The target is a DUF2934 domain-containing protein from Paracoccaceae: MAETKEKTPKTPEQTAMRKAVRLVAYTAWLQDFRANNPDATAEQRKVAWTAAKQGEIRKGRKIIKALKRKGYDLTKPERATEAA

The starting binder is a nanobody: DVQLVESGGGVVQPGGSLRLSCVASGYTDDIAVMGWYRQAPGKEREKVAHIELLGGTEYADSAKGRFTISRDESKNTVYLQMNSLRPEDTAAYYCRAEDFMTGRDYWGQGTLVTVSS

Here is the predicted structure of the unmutated complex.
């Protein structure tokens, strides 16, 4: 019973959700960051994001979870170019 | 990994126009910034313009009023429209992309622009 369990392949929906979480986290954080730091350089933004990333992704997961609880679903239509 | 392929370079007369294209492929979902840099022989590479995920743009002073960066999200393509070209715009032009999750920068191989007087 100690063997690593084989997982079923991720669905396109599961993959899209993980990516949506990251986008929600970054874009929301970036808007607040710029409002509070209008003269920040790209280097300062990168350093600040590195420090904030884990917490912001957790917030993003909660946002997506709330949407799903209310019956919204997120899908990303397949593109002509596929990820390798 | 992300691959960037530039096109649109060439030889033009002063005052002419070129449009550069940069097609991004591979894992592009975490790319938040794309832009153009250039390097003339014997000079340091310098930023020309960039465009951010939500549409914000930034231009070097030398490009303002003459160059326009734009994006077609459906094609994962960023463009640089270069008008009123001058001999000092002669350089290799490189596409750059920044991944916001890893902090990695990706670079294309470059496309040559020559403005001959």
């Amino acid at each position: 019973m100690a063997e690593t369990k084989e997982k079923t392949p991720k669905t396109p929906e599961q993959t899209a959700m993980r990516k949506a979480v990251r986008l929600v986290a970054y874009t929301a954080w970036l808007q607040d960051f710029r409002a509070n730091n209008p003269d920040a350089t790209a280097e300062q933004r990168k350093v600040a994001w590195t420090a904030a990333k884990q917490g912001e992704i957790r917030k993003g997961r909660k946002i997506i979870k709330a949407l799903k609880r209310k019956g919204y679903d997120l899908t990303k239509p397949e593109r002509a170019t596929e990820a390798a | 990994d992300v691959q960037l392929v530039e096109s649109g370079g060439g030889v033009v007369q002063p005052g002419g126009s070129l449009r550069l294209s940069c097609v991004a492929s591979g894992y592009t979902d975490d790319i938040a910034v794309m832009g153009w840099y250039r390097q003339a022989p014997g000079k340091e590479r310098e930023k020309v313009a960039h465009i951010e995920l939500l549409g914000g743009t930034e231009y070097a002073d030398s490009a303002k009023g003459r160059f326009t960066i734009s994006r077609d999200e459906s094609k994962n393509t960023v463009y640089l429209q270069m008008n009123s070209l001058r001999p000092e715009d002669t350089a290799a032009y490189y596409c750059r992309a920044e991944d916001f999750m890893t902090g990695r920068d990706y670079w294309g191989q470059g496309t040559l622009v020559t403005v001959s007087s």

The site is mostly helical and rich in positive charge. The target's R18, K19, R22, R34, R45, K46 and K53 lie alongside L23, Y26, T27, Q31, W49 and I57, with K76 and R79 in a loop.

Numbering runs sequentially along each chain, without an antibody scheme. Swapped residues belong to the binder, and the residues they touch belong to the target. All structures and outcomes here are computed, and none has been measured. Each round is compared with the baseline, the best design so far.

## Round 1: D29Y, E98Y

D29 in CDR1 forms salt bridges with K19 and K76, while E98 in CDR3 pairs with R45 and rests against K46. The predicted effect is neutral, so the baseline stays.

The tyrosines pack against K19 and K46. New contacts elsewhere, including binder E58 with target R45, may offset the lost salt bridges.

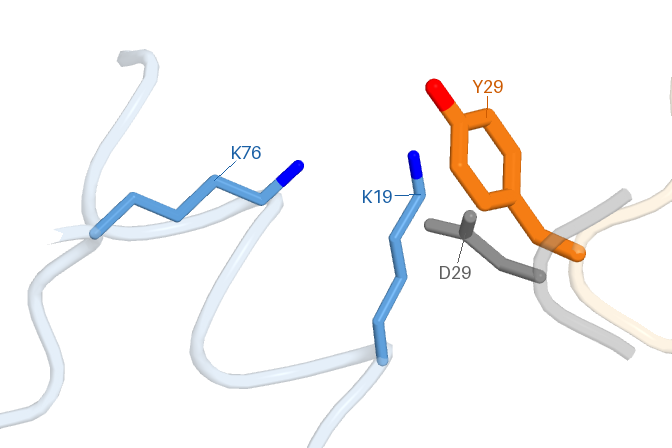
D29Y beside target K19 and K76, with the old side chain gray, the new one orange and target residues blue. Here and below, any dashes link polar atoms that lie close in one sampled model; the text follows the consensus of the predictions, so the two can differ.

## Round 2: D29N, L53M, F100D

D29 pairs with K19 and K76, and L53 in CDR2 grazes L23 and T27. F100 in CDR3 nestles among R22, L23, Y26 and W49. The set is computed to be strongly unfavorable.

No reliable binding pose emerges. Putting a charge in a largely hydrophobic pocket is a plausible cause, though untested alone.

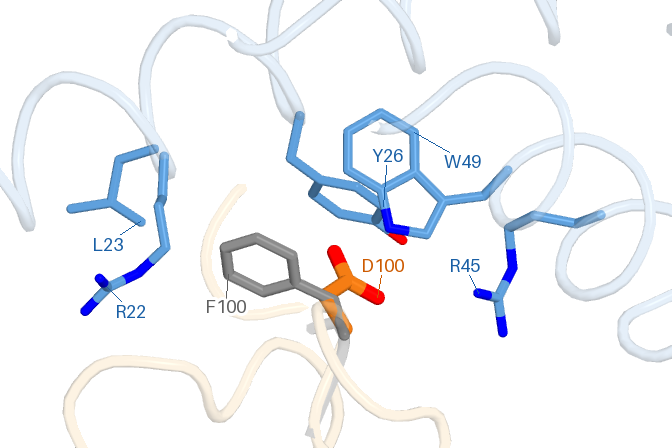
F100D, overlaid on the earlier pose, with target R22, L23, Y26 and W49.

## Round 3: G26F, M101G

G26 in CDR1 has no lasting contact. M101 in CDR3 lies against R22, K53 and I57. The prediction hardly moves, and neither swap is kept.

F26 finds no partner, while G101 retains a backbone hydrogen bond to K53. Methionine's packing appears dispensable in this combination.

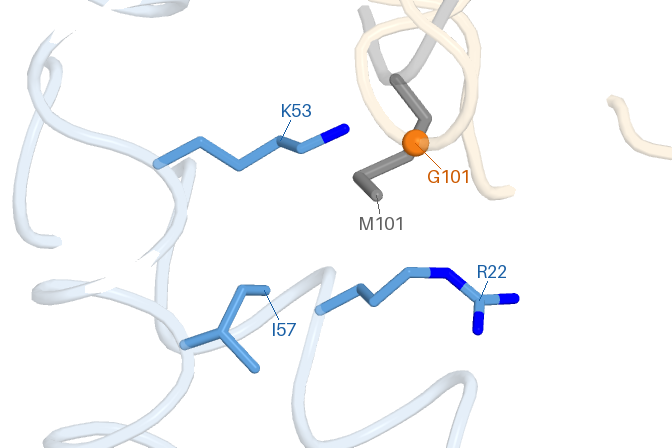
M101G with target R22, K53 and I57.

## Round 4: Y27H, R96F

Y27 in CDR1 leans on K19 and hydrogen-bonds to R22. R96 in CDR3 sits near the like-charged K46. The predicted effect is positive, and both swaps enter the baseline.

Neither new residue holds a steady contact. Relief of charge repulsion may help, but the swaps' contributions cannot be separated.

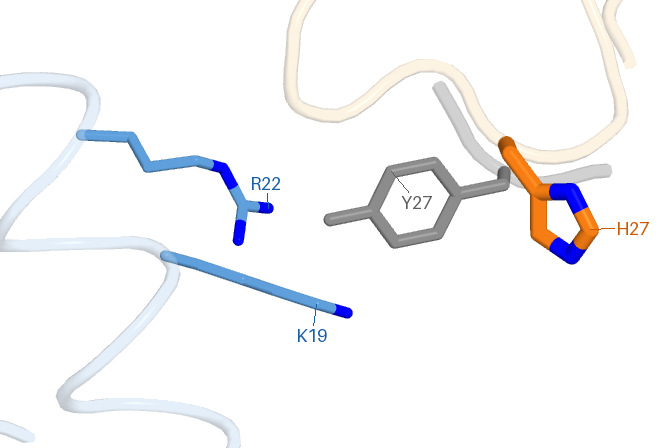
Y27H near target K19 and R22.

## Round 5: E98R, F100W, D105E

E98 pairs with R45, F100 fills its pocket, and D105 in CDR3 pairs with K46. Together, the swaps are computed to be very unfavorable.

The pose becomes uncertain. Arginine could repel the basic patch, and tryptophan could crowd the pocket.

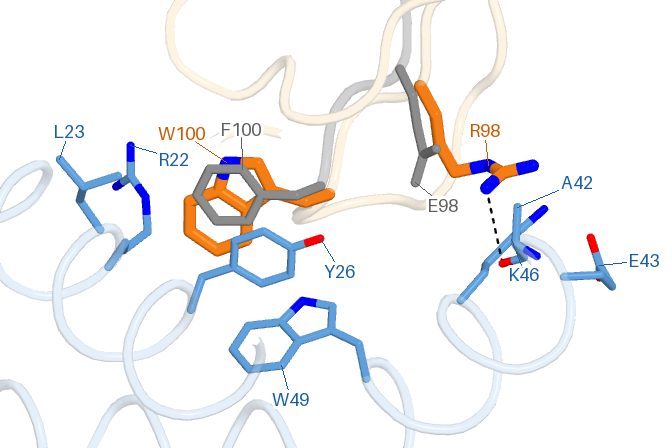
F100W and E98R with target R22, L23, Y26, K46 and W49.

## Round 6: D30S, L54K, F100G

D30 in CDR1 forms a salt bridge with R22, L54 in CDR2 brushes Q31, and F100 sits against Y26 and W49. The predicted effect is sharply negative.

No dependable pose remains. Losing the ring while making the binder more positive probably suits this site poorly.

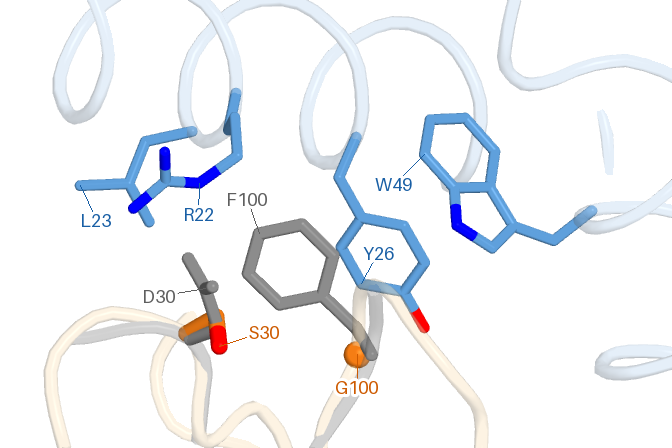
F100G and D30S, overlaid on the earlier pose, with target R22, L23, Y26 and W49.

## Round 7: D30Y, F96R

D30 both packs and pairs with R22, while F96 has no steady partner. The computed result is essentially unchanged, leaving the baseline in place.

Y30 packs against K19 and R22, and R96 again approaches K46. A packing gain and renewed repulsion may cancel.

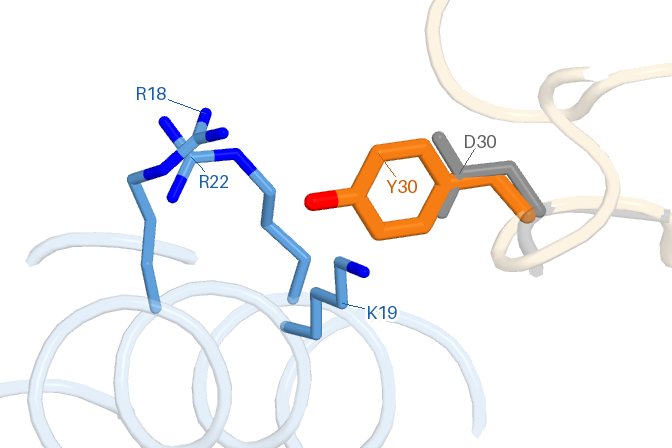
D30Y with target R18, K19 and R22.

## Round 8: D30T, F100Y, M101L

The outgoing residues all touch R22, with F100 also reaching L23, Y26 and W49, and M101 reaching K53 and I57. This combination is computed to be highly unfavorable.

T30 loses contact, and L101 packs only against R22. Y100 hydrogen-bonds to the backbone of R22 and L23, which apparently cannot make up for the reduced packing and lost salt bridge.

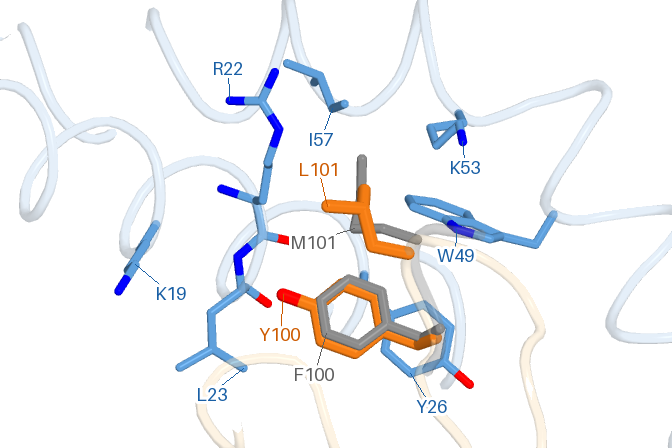
F100Y and M101L with target R22, L23, Y26, W49, K53 and I57.

## Round 9: D30E, L54I, D105W

D30 pairs with R22, L54 skims Q31, and D105 pairs with K46. The predicted effect is negative.

E30 keeps the salt bridge without the packing, and I54 meets T27. W105 only grazes K46, so the missing charge pair may contribute.

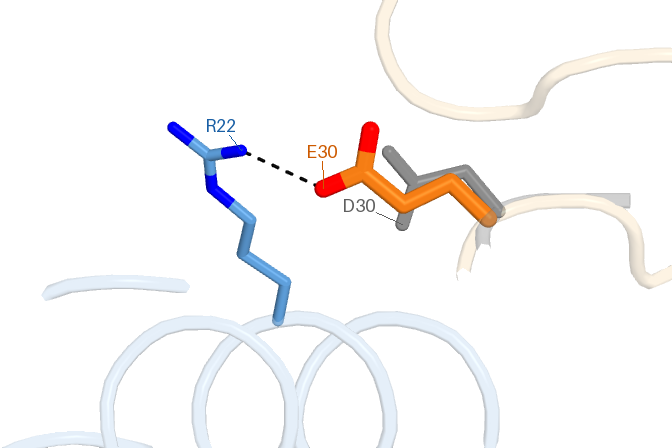
D30E with target R22.

## Round 10: E52N, G103E

E52 in CDR2 forms a salt bridge with R34, and G103 in CDR3 hydrogen-bonds to K46 through its backbone. The pair is computed to be strongly unfavorable.

The binder shifts, with N52 against L30 and E103 bonding to T50 and K53. These contacts seem a poor trade for the original ones.

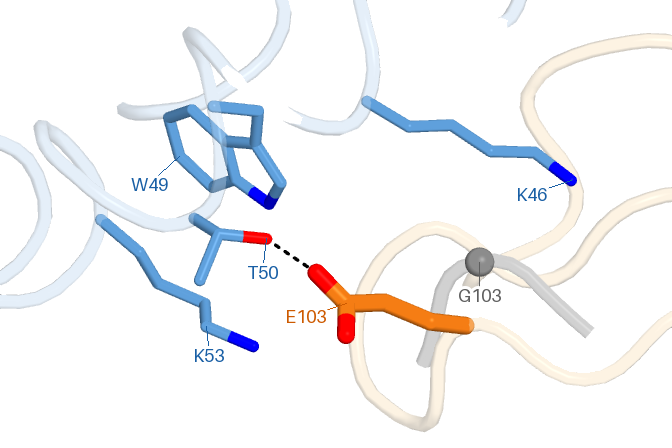
G103E with target K46, W49, T50 and K53.

## Round 11: D30Y, A32S, G56S

D30 pairs with R22, A32 in CDR1 rests on Y26, and G56 in CDR2 has no regular contact. The trio is computed to be favorable and is carried forward.

Y30 packs against K19 and R22, S32 just brushes Y26, and S56 has no steady partner. The ring may suit the long hydrocarbon stems of lysine and arginine, although the serines could also matter.

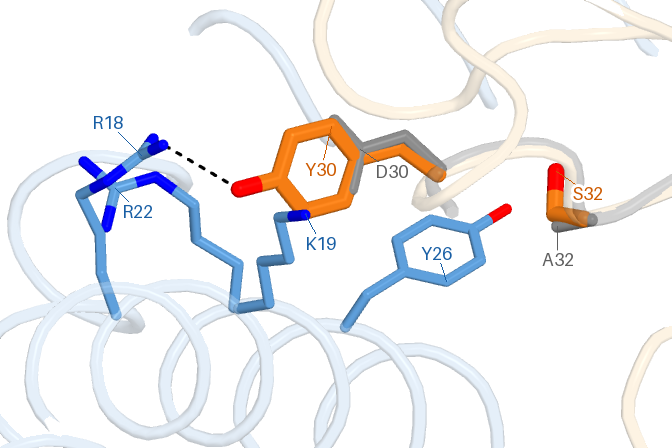
D30Y and A32S with target R18, K19, R22 and Y26.

## Round 12: Y30D, L54F, S56G

Y30 covers K19 and R22, L54 now rests on T27, and S56 has no lasting contact. Here the predicted effect is negative.

D30 regains its salt bridge, and F54 still meets T27. This fits a preference for packing at position 30, without isolating it.

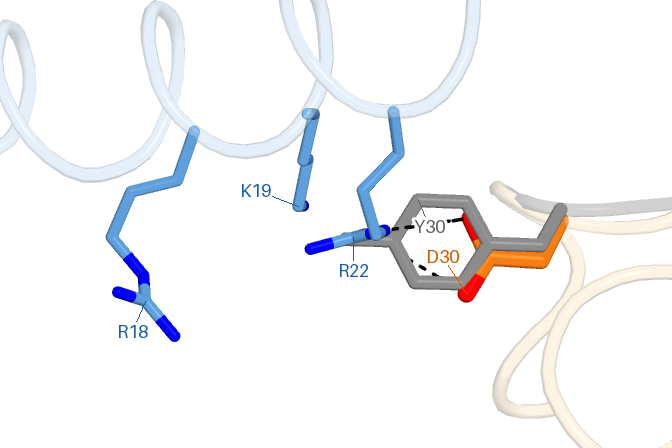
Y30D with target R18, K19 and R22.

## Round 13: S32V, L53F, G103D

S32 lightly touches Y26, L53 grazes L23 and T27, and G103 bonds to K46. The computed outcome is very unfavorable.

V32 and F53 both pack against Y26, while D103 merely brushes T50. Losing the backbone bond may outweigh the added packing.

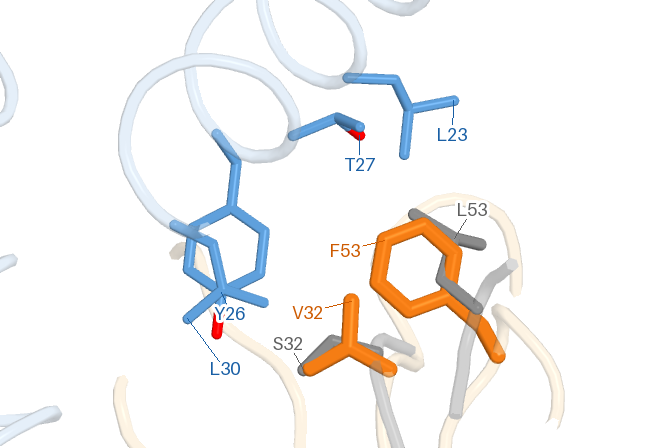
L53F and S32V with target L23, Y26, T27 and L30.

## Round 14: D29Y, G103D

D29 pairs with K19 and K76, and G103's backbone holds K46. The predicted effect is strongly negative.

The pose moves. Y29 keeps only its packing on K19, and D103 makes glancing contacts. Since D29Y was tolerated in round 1, albeit in another background, suspicion falls on G103D.

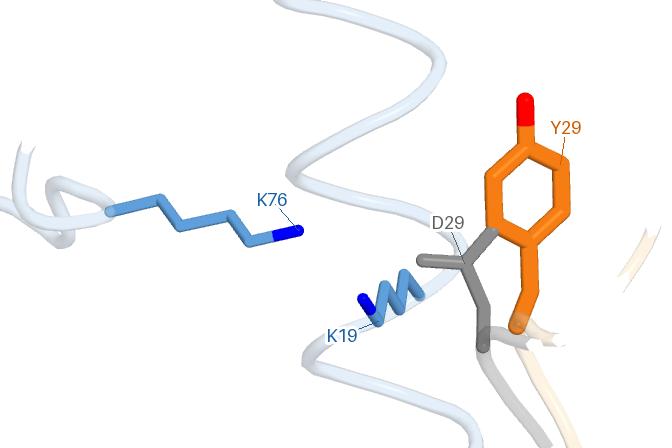
D29Y with target K19 and K76.

## Round 15: F100Q, M101D

F100 and M101 together span R22, L23, Y26, W49, K53 and I57. These swaps are computed to be highly unfavorable.

Q100 still touches Y26 and bonds to R22's backbone, while D101 forms a salt bridge with R22. Polar contacts seem unable to replace the hydrophobic packing.

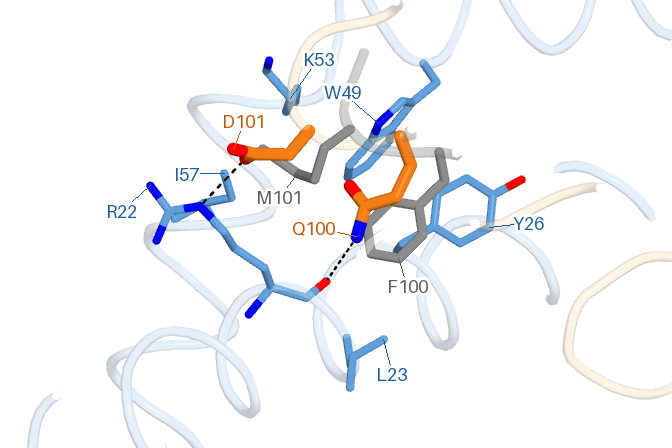
F100Q and M101D with target R22, L23, Y26, W49, K53 and I57.

## Round 16: D29M, S32F, D105Q

D29 pairs with K19 and K76, S32 skims Y26, and D105 pairs with K46. The predicted effect is large and negative.

No pose can be trusted. Removing acids from a positively charged interface may hurt, as may extra bulk at position 32.

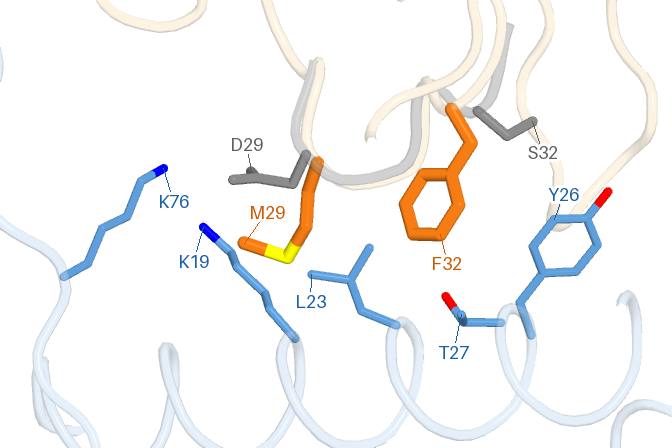
D29M and S32F, overlaid on the earlier pose, with target K19, Y26 and K76.

## Round 17: Y30D, L54F, M101L

Y30 lies on K19 and R22, L54 on T27, and M101 on R22, K53 and I57. The result is computed to be strongly unfavorable.

D30 pairs with R22, F54 stays on T27, and L101 loses packing against K53 and I57. Glycine's tolerance in round 3 means that this lost packing does not readily explain the drop.

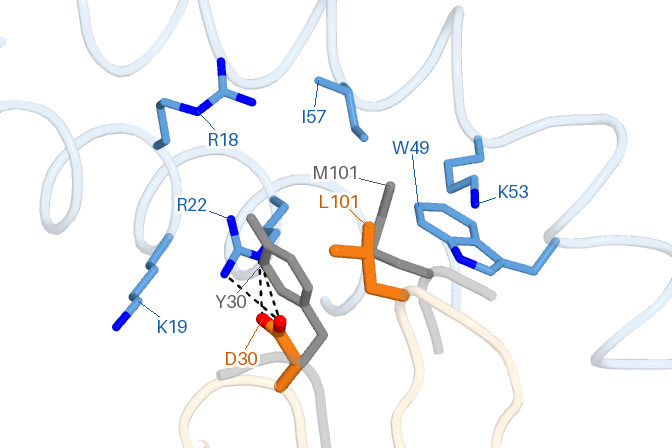
M101L and Y30D with target K19, R22, K53 and I57.

## Round 18: T28V, L54D, G103D

T28 in CDR1 has no stable contact, L54 rests on T27, and G103 bonds to K46. The predicted effect is sharply negative.

The pose is unreliable. Every variant with an acid at position 103 fares badly, suggesting that glycine's small size or flexibility matters.

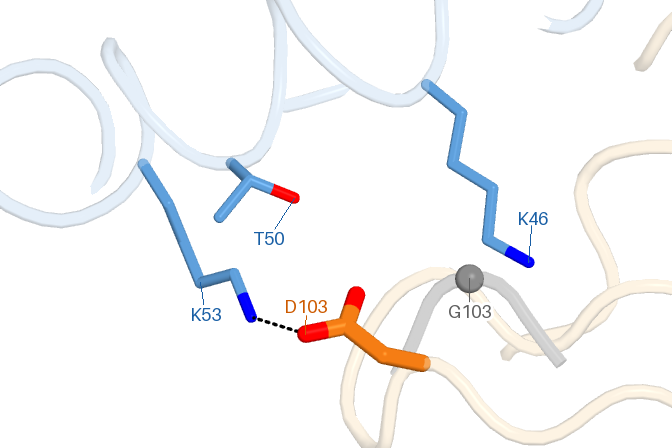
G103D with target K46, T50 and K53.

## What the target wants

The best design comes from round 11, carries Y27H, D30Y, A32S, G56S and R96F, and is predicted to be far better than the start: DVQLVESGGGVVQPGGSLRLSCVASGHTDYISVMGWYRQAPGKEREKVAHIELLGSTEYADSAKGRFTISRDESKNTVYLQMNSLRPEDTAAYYCFAEDFMTGRDYWGQGTLVTVSS

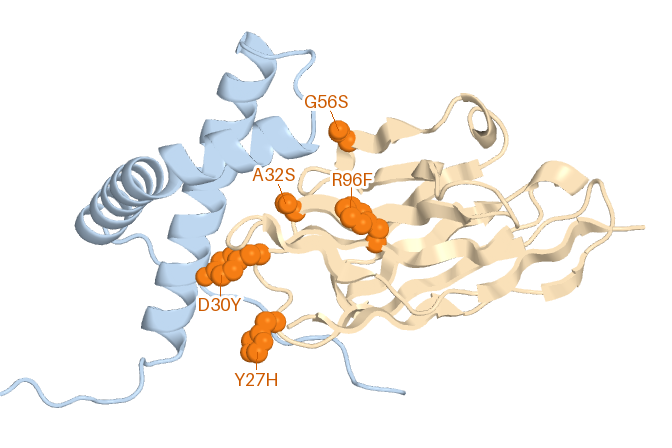
The final complex, with the target pale blue, the binder pale orange and changed side chains as orange spheres.

The predictions favor phenylalanine at binder position 100, among the target's R22, L23, Y26 and W49, and glycine at 103, bonding to K46. Every variant replacing either does much worse, though always alongside other swaps. Binder Y30 supplies packing against target K19 and R22, L54 against T27, and M101 against K53 and I57, although the methionine may be optional.

Around this core, the favored design keeps binder acids facing target bases: D29 with K19 and K76, E52 with R34, and E98 and D105 with R45 and K46. Positions 29 and 98 tolerate tyrosine together. The predictions argue against positive charge near target K46, polar replacements for binder F100, and acids at 103, even on so basic a target.